Target, a PemK-like, MazF-like toxin of a type II toxin-antitoxin system from Sphingobacteriaceae: MSSLADSLGDEEHARFALDKLVIGTVIRTYVLDTHPPKEKRLIIVGESYDHISVVTVYINSKLNINVFPTKELQDLNPEFIQEGRSYLDHNSHVDCSSLHVLKKAFLAGIIGVSPDRNLGNVSEQDMKQIRSLIKSARTIKPSLKKRTDYSYKRNC

Starting design, a 66-residue minibinder: MPVTDDEIAIAENLGDNIKRMKKEIARRKRNGEVDDDSKGLEKFYKQVVAFYANYTAGLRRKKAQQ

The two are predicted to dock like this:
Amino acid sequence: MSSLADSLGDEEHARFALDKLVIGTVIRTYVLDTHPPKEKRLIIVGESYDHISVVTVYINSKLNINVFPTKELQDLNPEFIQEGRSYLDHNSHVDCSSLHVLKKAFLAGIIGVSPDRNLGNVSEQDMKQIRSLIKSARTIKPSLKKRTDYSYKRNC
Amino acid sequence: MPVTDDEIAIAENLGDNIKRMKKEIARRKRNGEVDDDSKGLEKFYKQVVAFYANYTAGLRRKKAQQ
């Protein structure tokens, strides 16, 4: 029976989740590094050189102008319209001004607990926009930006 | 099948997350914080604890078969 096999395979389901933690994956999880922890949608935009961690951007429901008071910061938070983006439940803003490093093992565990927290993937066109904004962002350390420049690894 | 380093890392991260969530839930209860975010966190905590119990039991079975 498939339900029994699924029950016996929890460790394999979590391990297989590691293979799905690729650039463009959208995940909904509680982020424990904030105070207090909050549920966030995040997009994988890069990977650490040792392959232990991924680099992510957060998706916010609203653009808070008190947090993002300048045009420069606001332009780093493009609006993503919900229509046509299955991983959103309302119009949202992708915060390309900050990168957040998370362990793959953490995210794999989360997907193992609740597979429906893998919300799908960002389109190739949207990923190009996000990567361009990250590359231009003055708010992000250059060393961290390099972890999101996947094309350099393929060319070099 | 032997237990892999990845499977061990997942178990360690789940255990650490359980400890951190338990601490935060206790802090919220002591401070009277009872809202939808706190209810959501407690629901998720219970899901992680249940999964962790099954997951680690599965890893022990794999190791015993070595």
């Amino acid at each position: 029976m498939s339900s029994l096999a699924d029950s016996l395979g929890d460790e394999e389901h979590a391990r297989f989740a590691l293979d799905k933690l690729v650039i463009g994956t959208v995940i909904r999880t509680y982020v424990l590094d904030t105070h207090p922890p909050k549920e966030k949608r995040l997009i994988i935009v890069g990977e650490s050189y040792d392959h232990i961690s991924v680099v992510t951007v957060y998706i916010n429901s609203k653009l808070n102008i008190n947090v993002f008071p300048t045009k420069e910061l606001q332009d780093l938070n493009p609006e993503f319209i919900q229509e046509g983006r299955s991983y959103l439940d309302h119009n949202s803003h992708v915060d390309c001004s900050s990168l957040h490093v998370l362990k793959k093992a953490f995210l794999a565990g989360i997907i193992g607990v609740s597979p429906d927290r893998n919300l799908g993937n960002v389109s190739e066109q949207d990923m190009k926009q996000i990567r361009s904004l990250i590359k231009s962002a003055r708010t992000i350390k250059p060393s961290l930006k390099k972890r999101t420049d996947y094309s350099y690894k393929r060319n070099c | 099948m032997p237990v892999t380093d990845d499977e061990i890392a997942i178990a360690e991260n789940l255990g650490d997350n359980i400890k951190r969530m338990k601490k935060e839930i206790a802090r919220r209860k002591r401070n009277g914080e009872v809202d939808d975010d706190s209810k959501g966190l407690e629901k998720f905590y219970k899901q992680v604890v249940a999964f962790y119990a099954n997951y680690t039991a599965g890893l022990r079975r794999k190791k015993a078969q070595q």

The site spans two helical stretches of the target, D10 to L18 and A105 to R117, and nearby strand and loop residues including Y30, L32 and P37. Two binder helices cover this surface, which mixes nonpolar patches with charged side chains. All structures and binding effects described here are computed, and none is measured.

## Candidate 1: L14→Q

Binder L14, in helix 1, rests against target G109. With L14→Q, the binder is expected to bind far less tightly than the starting design. No reliable bound arrangement emerges. Glycine leaves the target helix open to close packing, which probably suits leucine better than a polar amide.

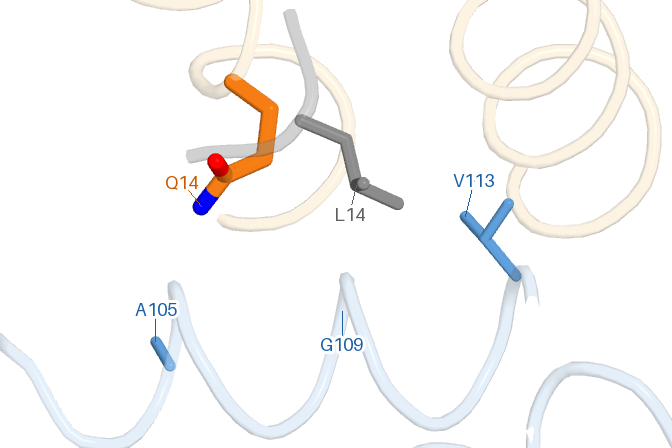
L14→Q overlaid on the earlier design's pose, with the old side chain gray, the new one orange, and target A105, G109 and V113 blue. Only one of the repeated predictions is pictured each time, with dashes for its possible hydrogen bonds; a bond that most other predictions lack is treated as absent in the text.

## Candidate 2: E24→D and F51→L

Binder E24 in helix 1 touches target P37, while F51 in helix 2 lies against target D10, G112 and V113. If both are mutated, to aspartate and leucine respectively, the binder is predicted to bind much less strongly. Its placement becomes uncertain. Either shorter side chain may fail to reach its partners, but their effects cannot be separated.

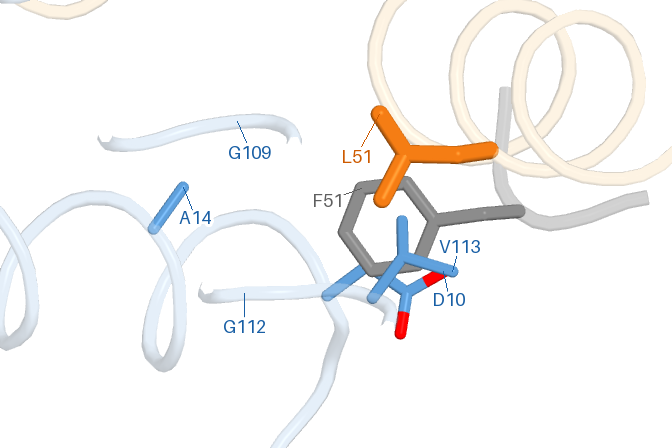
F51→L beside target D10, A14, G112 and V113.

## Candidate 3: M1→N and K62→R

Binder M1 sits in a loop without lasting target contact, and K62 in helix 2 touches target E11. The M1→N, K62→R variant is expected to show stronger binding than the starting design, and both mutations are carried forward. N1 remains unengaged, whereas R62 forms a salt bridge with target E11, which also gains a backbone hydrogen bond from binder L59. Arginine's pairing with the carboxylate is the likelier cause, although neither mutation is tested alone.

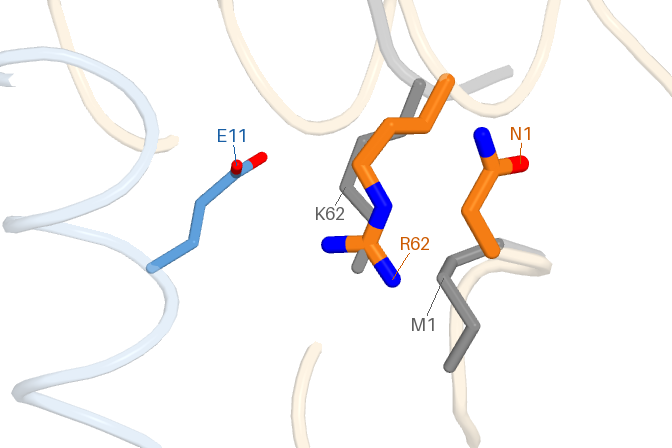
K62→R and M1→N, with target E11.

## Candidate 4: I10→N

Binder I10 in helix 1 nestles among target A14, L18, A105 and A108. The I10→N variant is predicted to be a far weaker binder than the best design so far. Its contacts cannot be assigned with confidence. Asparagine would probably shed water in this nonpolar recess without finding replacement hydrogen bonds.

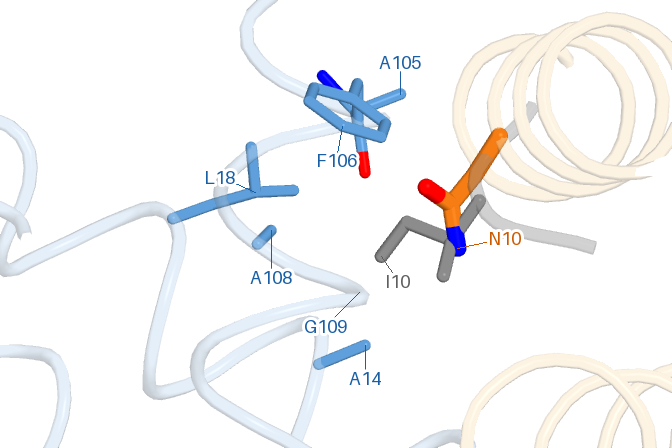
I10→N among target A14, L18, A105 and A108.

## Candidate 5: E7→F

Binder E7 in helix 1 forms a salt bridge with target R15. With E7→F, predicted binding stays about level, and the mutation is not kept. The ring lies against target E11 and R15, binder D6 takes up a salt bridge with that arginine, and binder F51 reaches target A14. These gains may offset the loss of the original bridge and of binder L59's hydrogen bond.

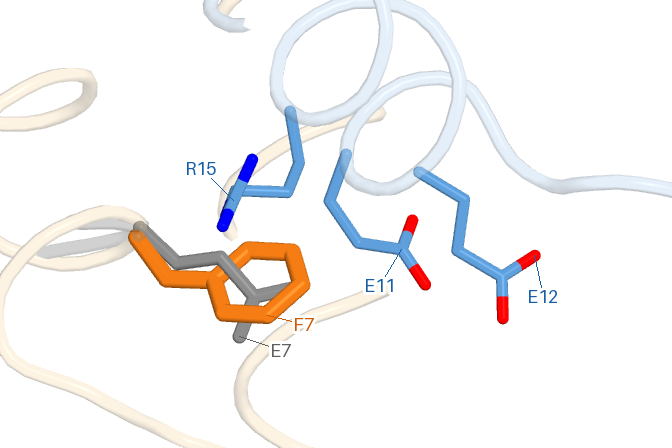
E7→F near target E11, E12 and R15.

## Candidate 6: V48→W

Binder V48 in helix 2 meets target V113. Next to the best design so far, the V48→W variant is modelled as binding far worse. Tryptophan touches target F106, G109, I110 and V113, but binder L59 loses its contacts with target E11. The bulky ring may crowd a snug space and shift the helix.

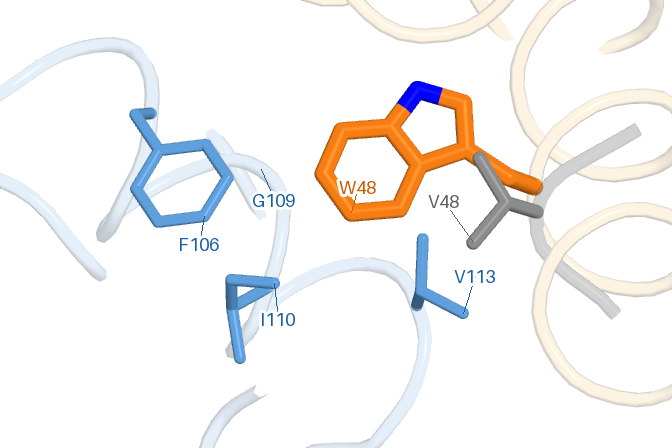
V48→W against target F106, G109, I110 and V113.

## Candidate 7: D6→V and F44→L

Binder D6 in helix 1 touches target L18, and F44 in helix 2 contacts target Y30, I110, V113 and R117. With D6→V and F44→L, the binder is expected to bind much less tightly. V6 has no persistent partner, and L44 retains only target Y30 and I110. Although some contacts form elsewhere, binder I10 and L14 lose packing, suggesting a shifted interface to which either mutation could contribute.

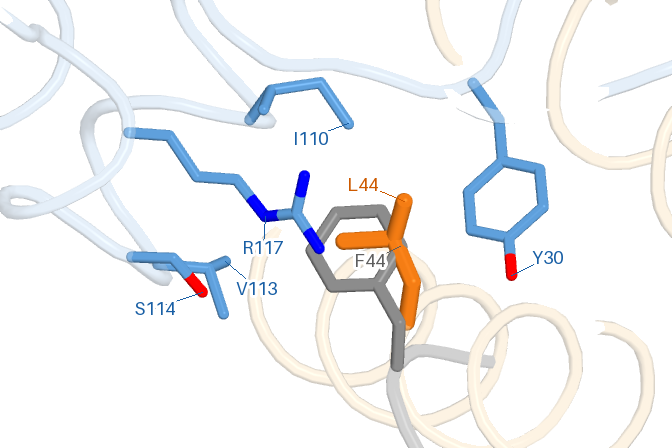
F44→L among target Y30, I110, V113 and R117.

## Candidate 8: R20→L and F44→M

Binder R20 in helix 1 lies against target L32, while F44 occupies the pocket just described. If given R20→L and F44→M, the binder is predicted to bind far less strongly. L20 preserves the contact with target L32, but M44 loses target V113 and R117. This points to loss of the aromatic ring, without excluding an effect of R20→L.

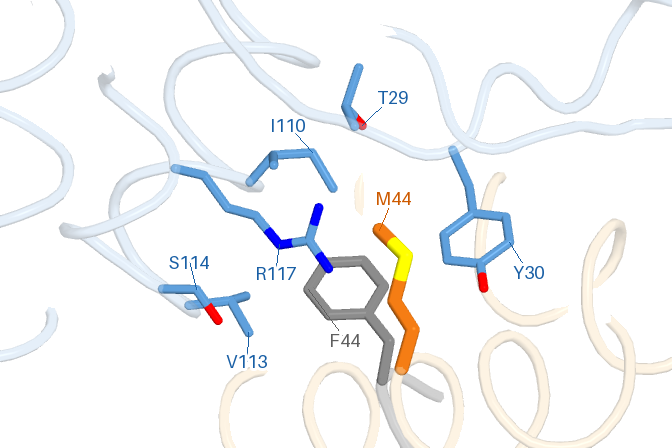
F44→M among target Y30, I110, V113 and R117.

## Candidate 9: L41→K

Binder L41 in helix 2 leans on target Y30 and makes a backbone hydrogen bond to it. The L41→K variant is expected to show much weaker binding than the best design so far. No dependable model of the complex results. A charged lysine is probably a poor substitute for leucine against the tyrosine ring.

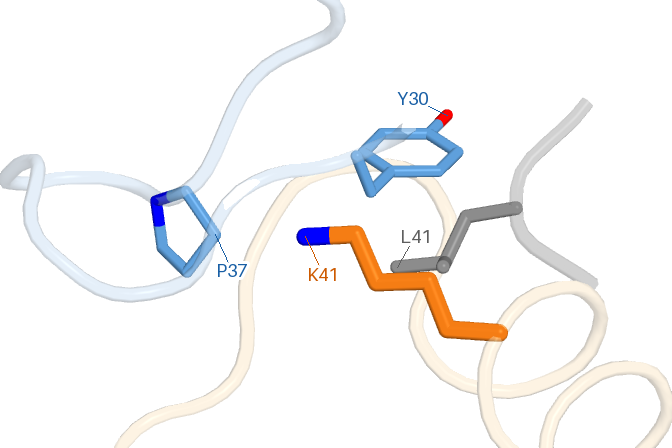
L41→K near target Y30 and P37.

## Candidate 10: D37→L

Binder D37 in helix 2 makes a backbone hydrogen bond to target Y30. The D37→L variant is predicted to be a weaker binder than the best design so far. Leucine touches target K38 instead, and binder Y55 loses contact with target A14. The new packing apparently does not repay the lost hydrogen bond, and an acidic residue may better suit a place near lysine.

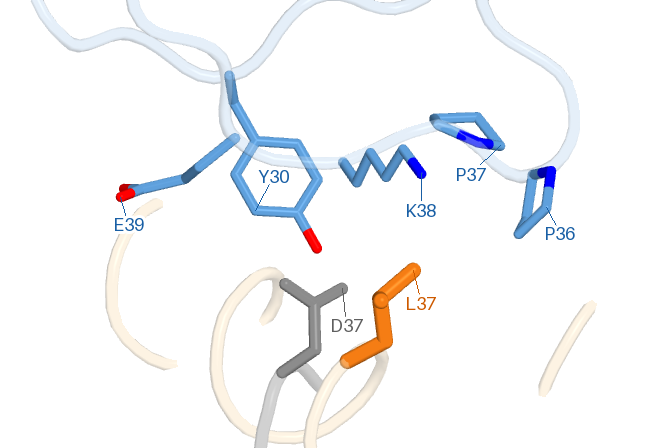
D37→L near target Y30, P37, K38 and E39.

## Candidate 11: F51→T

Binder F51, which covers target D10, G112 and V113, is now mutated alone. With F51→T, predicted binding drops sharply. The binder cannot be placed reliably. Small, polar threonine probably cannot cover the flat surface around the glycine as a ring does, consistent with the candidate containing F51→L.

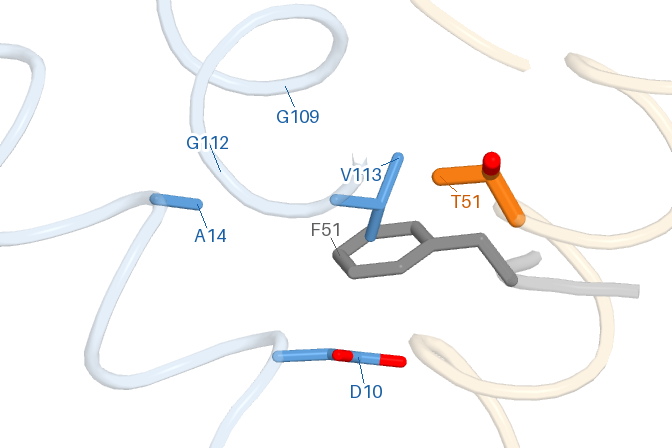
F51→T beside target D10, A14, G112 and V113.

## Candidate 12: N13→L

Binder N13 in helix 1 touches target A105 and F106. Next to the best design so far, the N13→L variant is computed to bind better, and the mutation is carried forward. Leucine keeps both contacts and adds target K103, although binder I10 loses target L18 and binder Y55 loses target A14. A nonpolar side chain likely suits the alanine, the aromatic ring and the hydrocarbon stem of lysine.

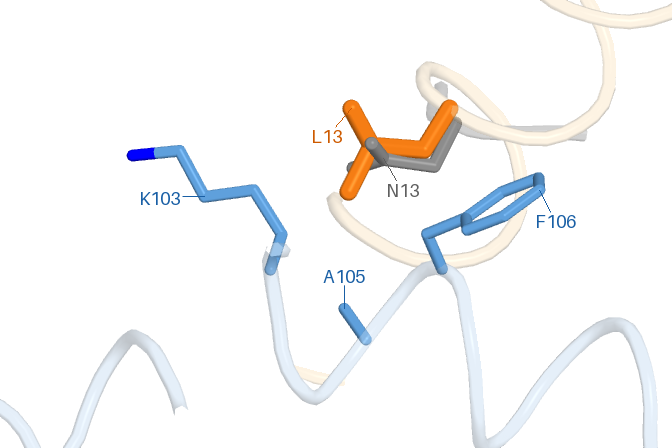
N13→L against target K103, A105 and F106.

## Candidate 13: F44→R

Binder F44 now sits among target Y30, I110 and R117. With F44→R, the binder is expected to bind far less tightly. The bound geometry is unresolved. Arginine would bring positive charge into a largely nonpolar pocket beside target R117, and its flexible chain, like leucine and methionine, probably fills the space less well than phenylalanine.

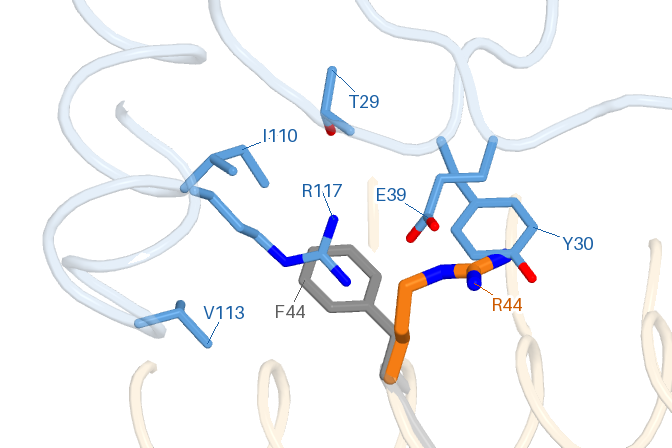
F44→R overlaid on the earlier design's pose, with target Y30, E39, I110 and R117.

## Candidate 14: R27→W and F51→I

Binder R27 in helix 1 only grazes target P36, whereas F51 covers target D10, G112 and V113. If it carries R27→W and F51→I, the binder is predicted to bind much less strongly. No trustworthy contacts are available to explain this. Candidate 11 makes the missing F51 ring the likelier cause, though tryptophan may contribute.

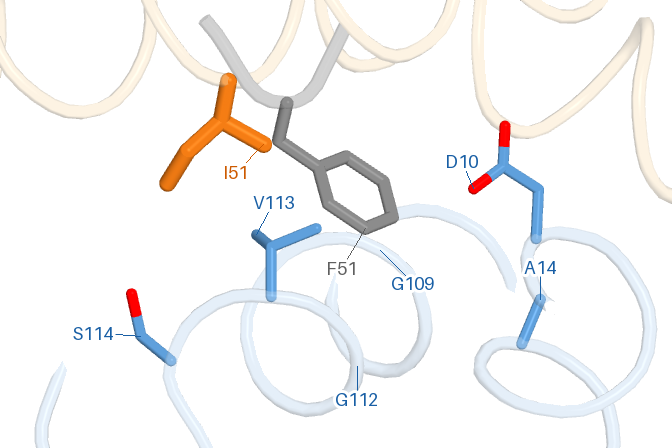
F51→I beside target D10, A14, G112 and V113.

## Candidate 15: L59→H

Binder L59 in helix 2 makes a backbone hydrogen bond to target E11. The L59→H variant is expected to show weaker binding than the best design so far. Histidine keeps that bond and also rests against the glutamate, so the contacts do not explain the decline.

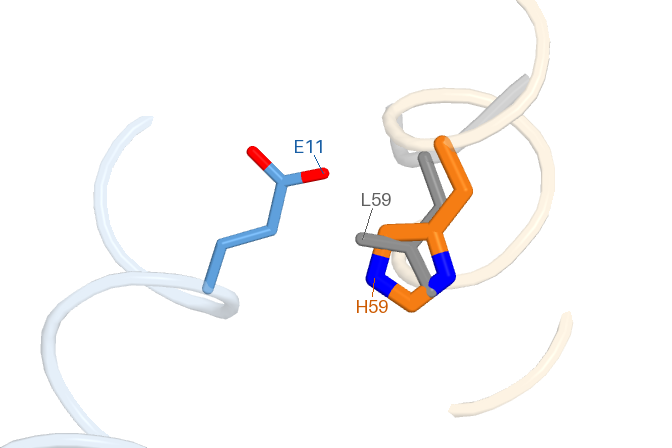
L59→H next to target E11.

## Candidate 16: N17→F

Binder N17 in helix 1 touches target F106. The N17→F variant is predicted to be a stronger binder than the best design so far, and the mutation is kept. Phenylalanine reaches target L32 and I110 as well as F106, probably filling a hydrophobic patch that asparagine leaves partly uncovered.

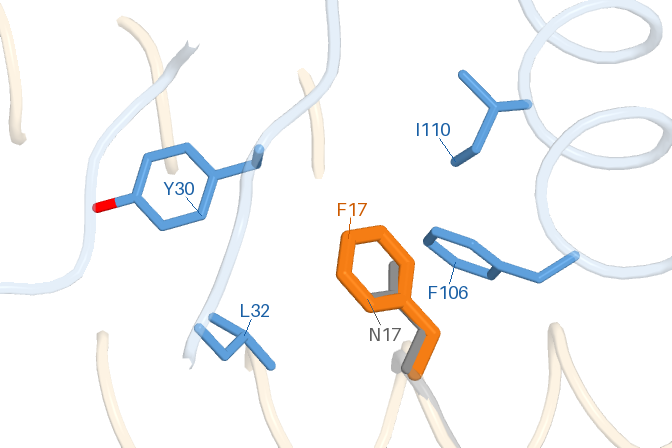
N17→F among target Y30, L32, F106 and I110.

## The resulting design

The best design overall combines M1→N, N13→L, N17→F and K62→R. Its interface is modelled with confidence, and it is predicted to bind far better than the start.

Its sequence is: NPVTDDEIAIAELLGDFIKRMKKEIARRKRNGEVDDDSKGLEKFYKQVVAFYANYTAGLRRRKAQQ

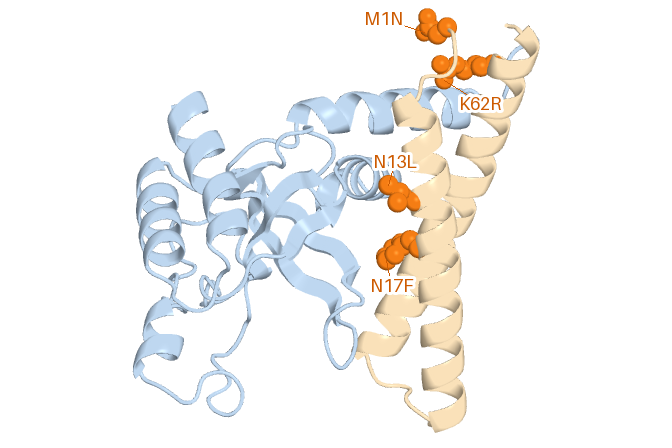
The final complex, with the target pale blue, the binder pale orange, and side chains that differ from the start as orange spheres.

The predictions favor a hydrophobic binder face with closely matched side-chain sizes. On helix 1, this means aliphatic I10, L13 and L14 against the target surface around A105 and G109, and aromatic F17 against target L32, F106 and I110. On helix 2, it means nonpolar L41 on target Y30, compact V48 on target V113, and phenylalanine at 44 and 51. At the edges, the predictions favor keeping binder D37 and L59, and probably an arginine at 62 to pair with target E11. Binder position 7 tolerates either glutamate or phenylalanine.

They disfavor polar or charged replacements at binder positions 10, 14, 41, 44 and 51, and a side chain as bulky as tryptophan at 48. Nonaromatic hydrophobic residues at 44 and 51 also appear unfavorable, although that evidence comes only from paired mutations.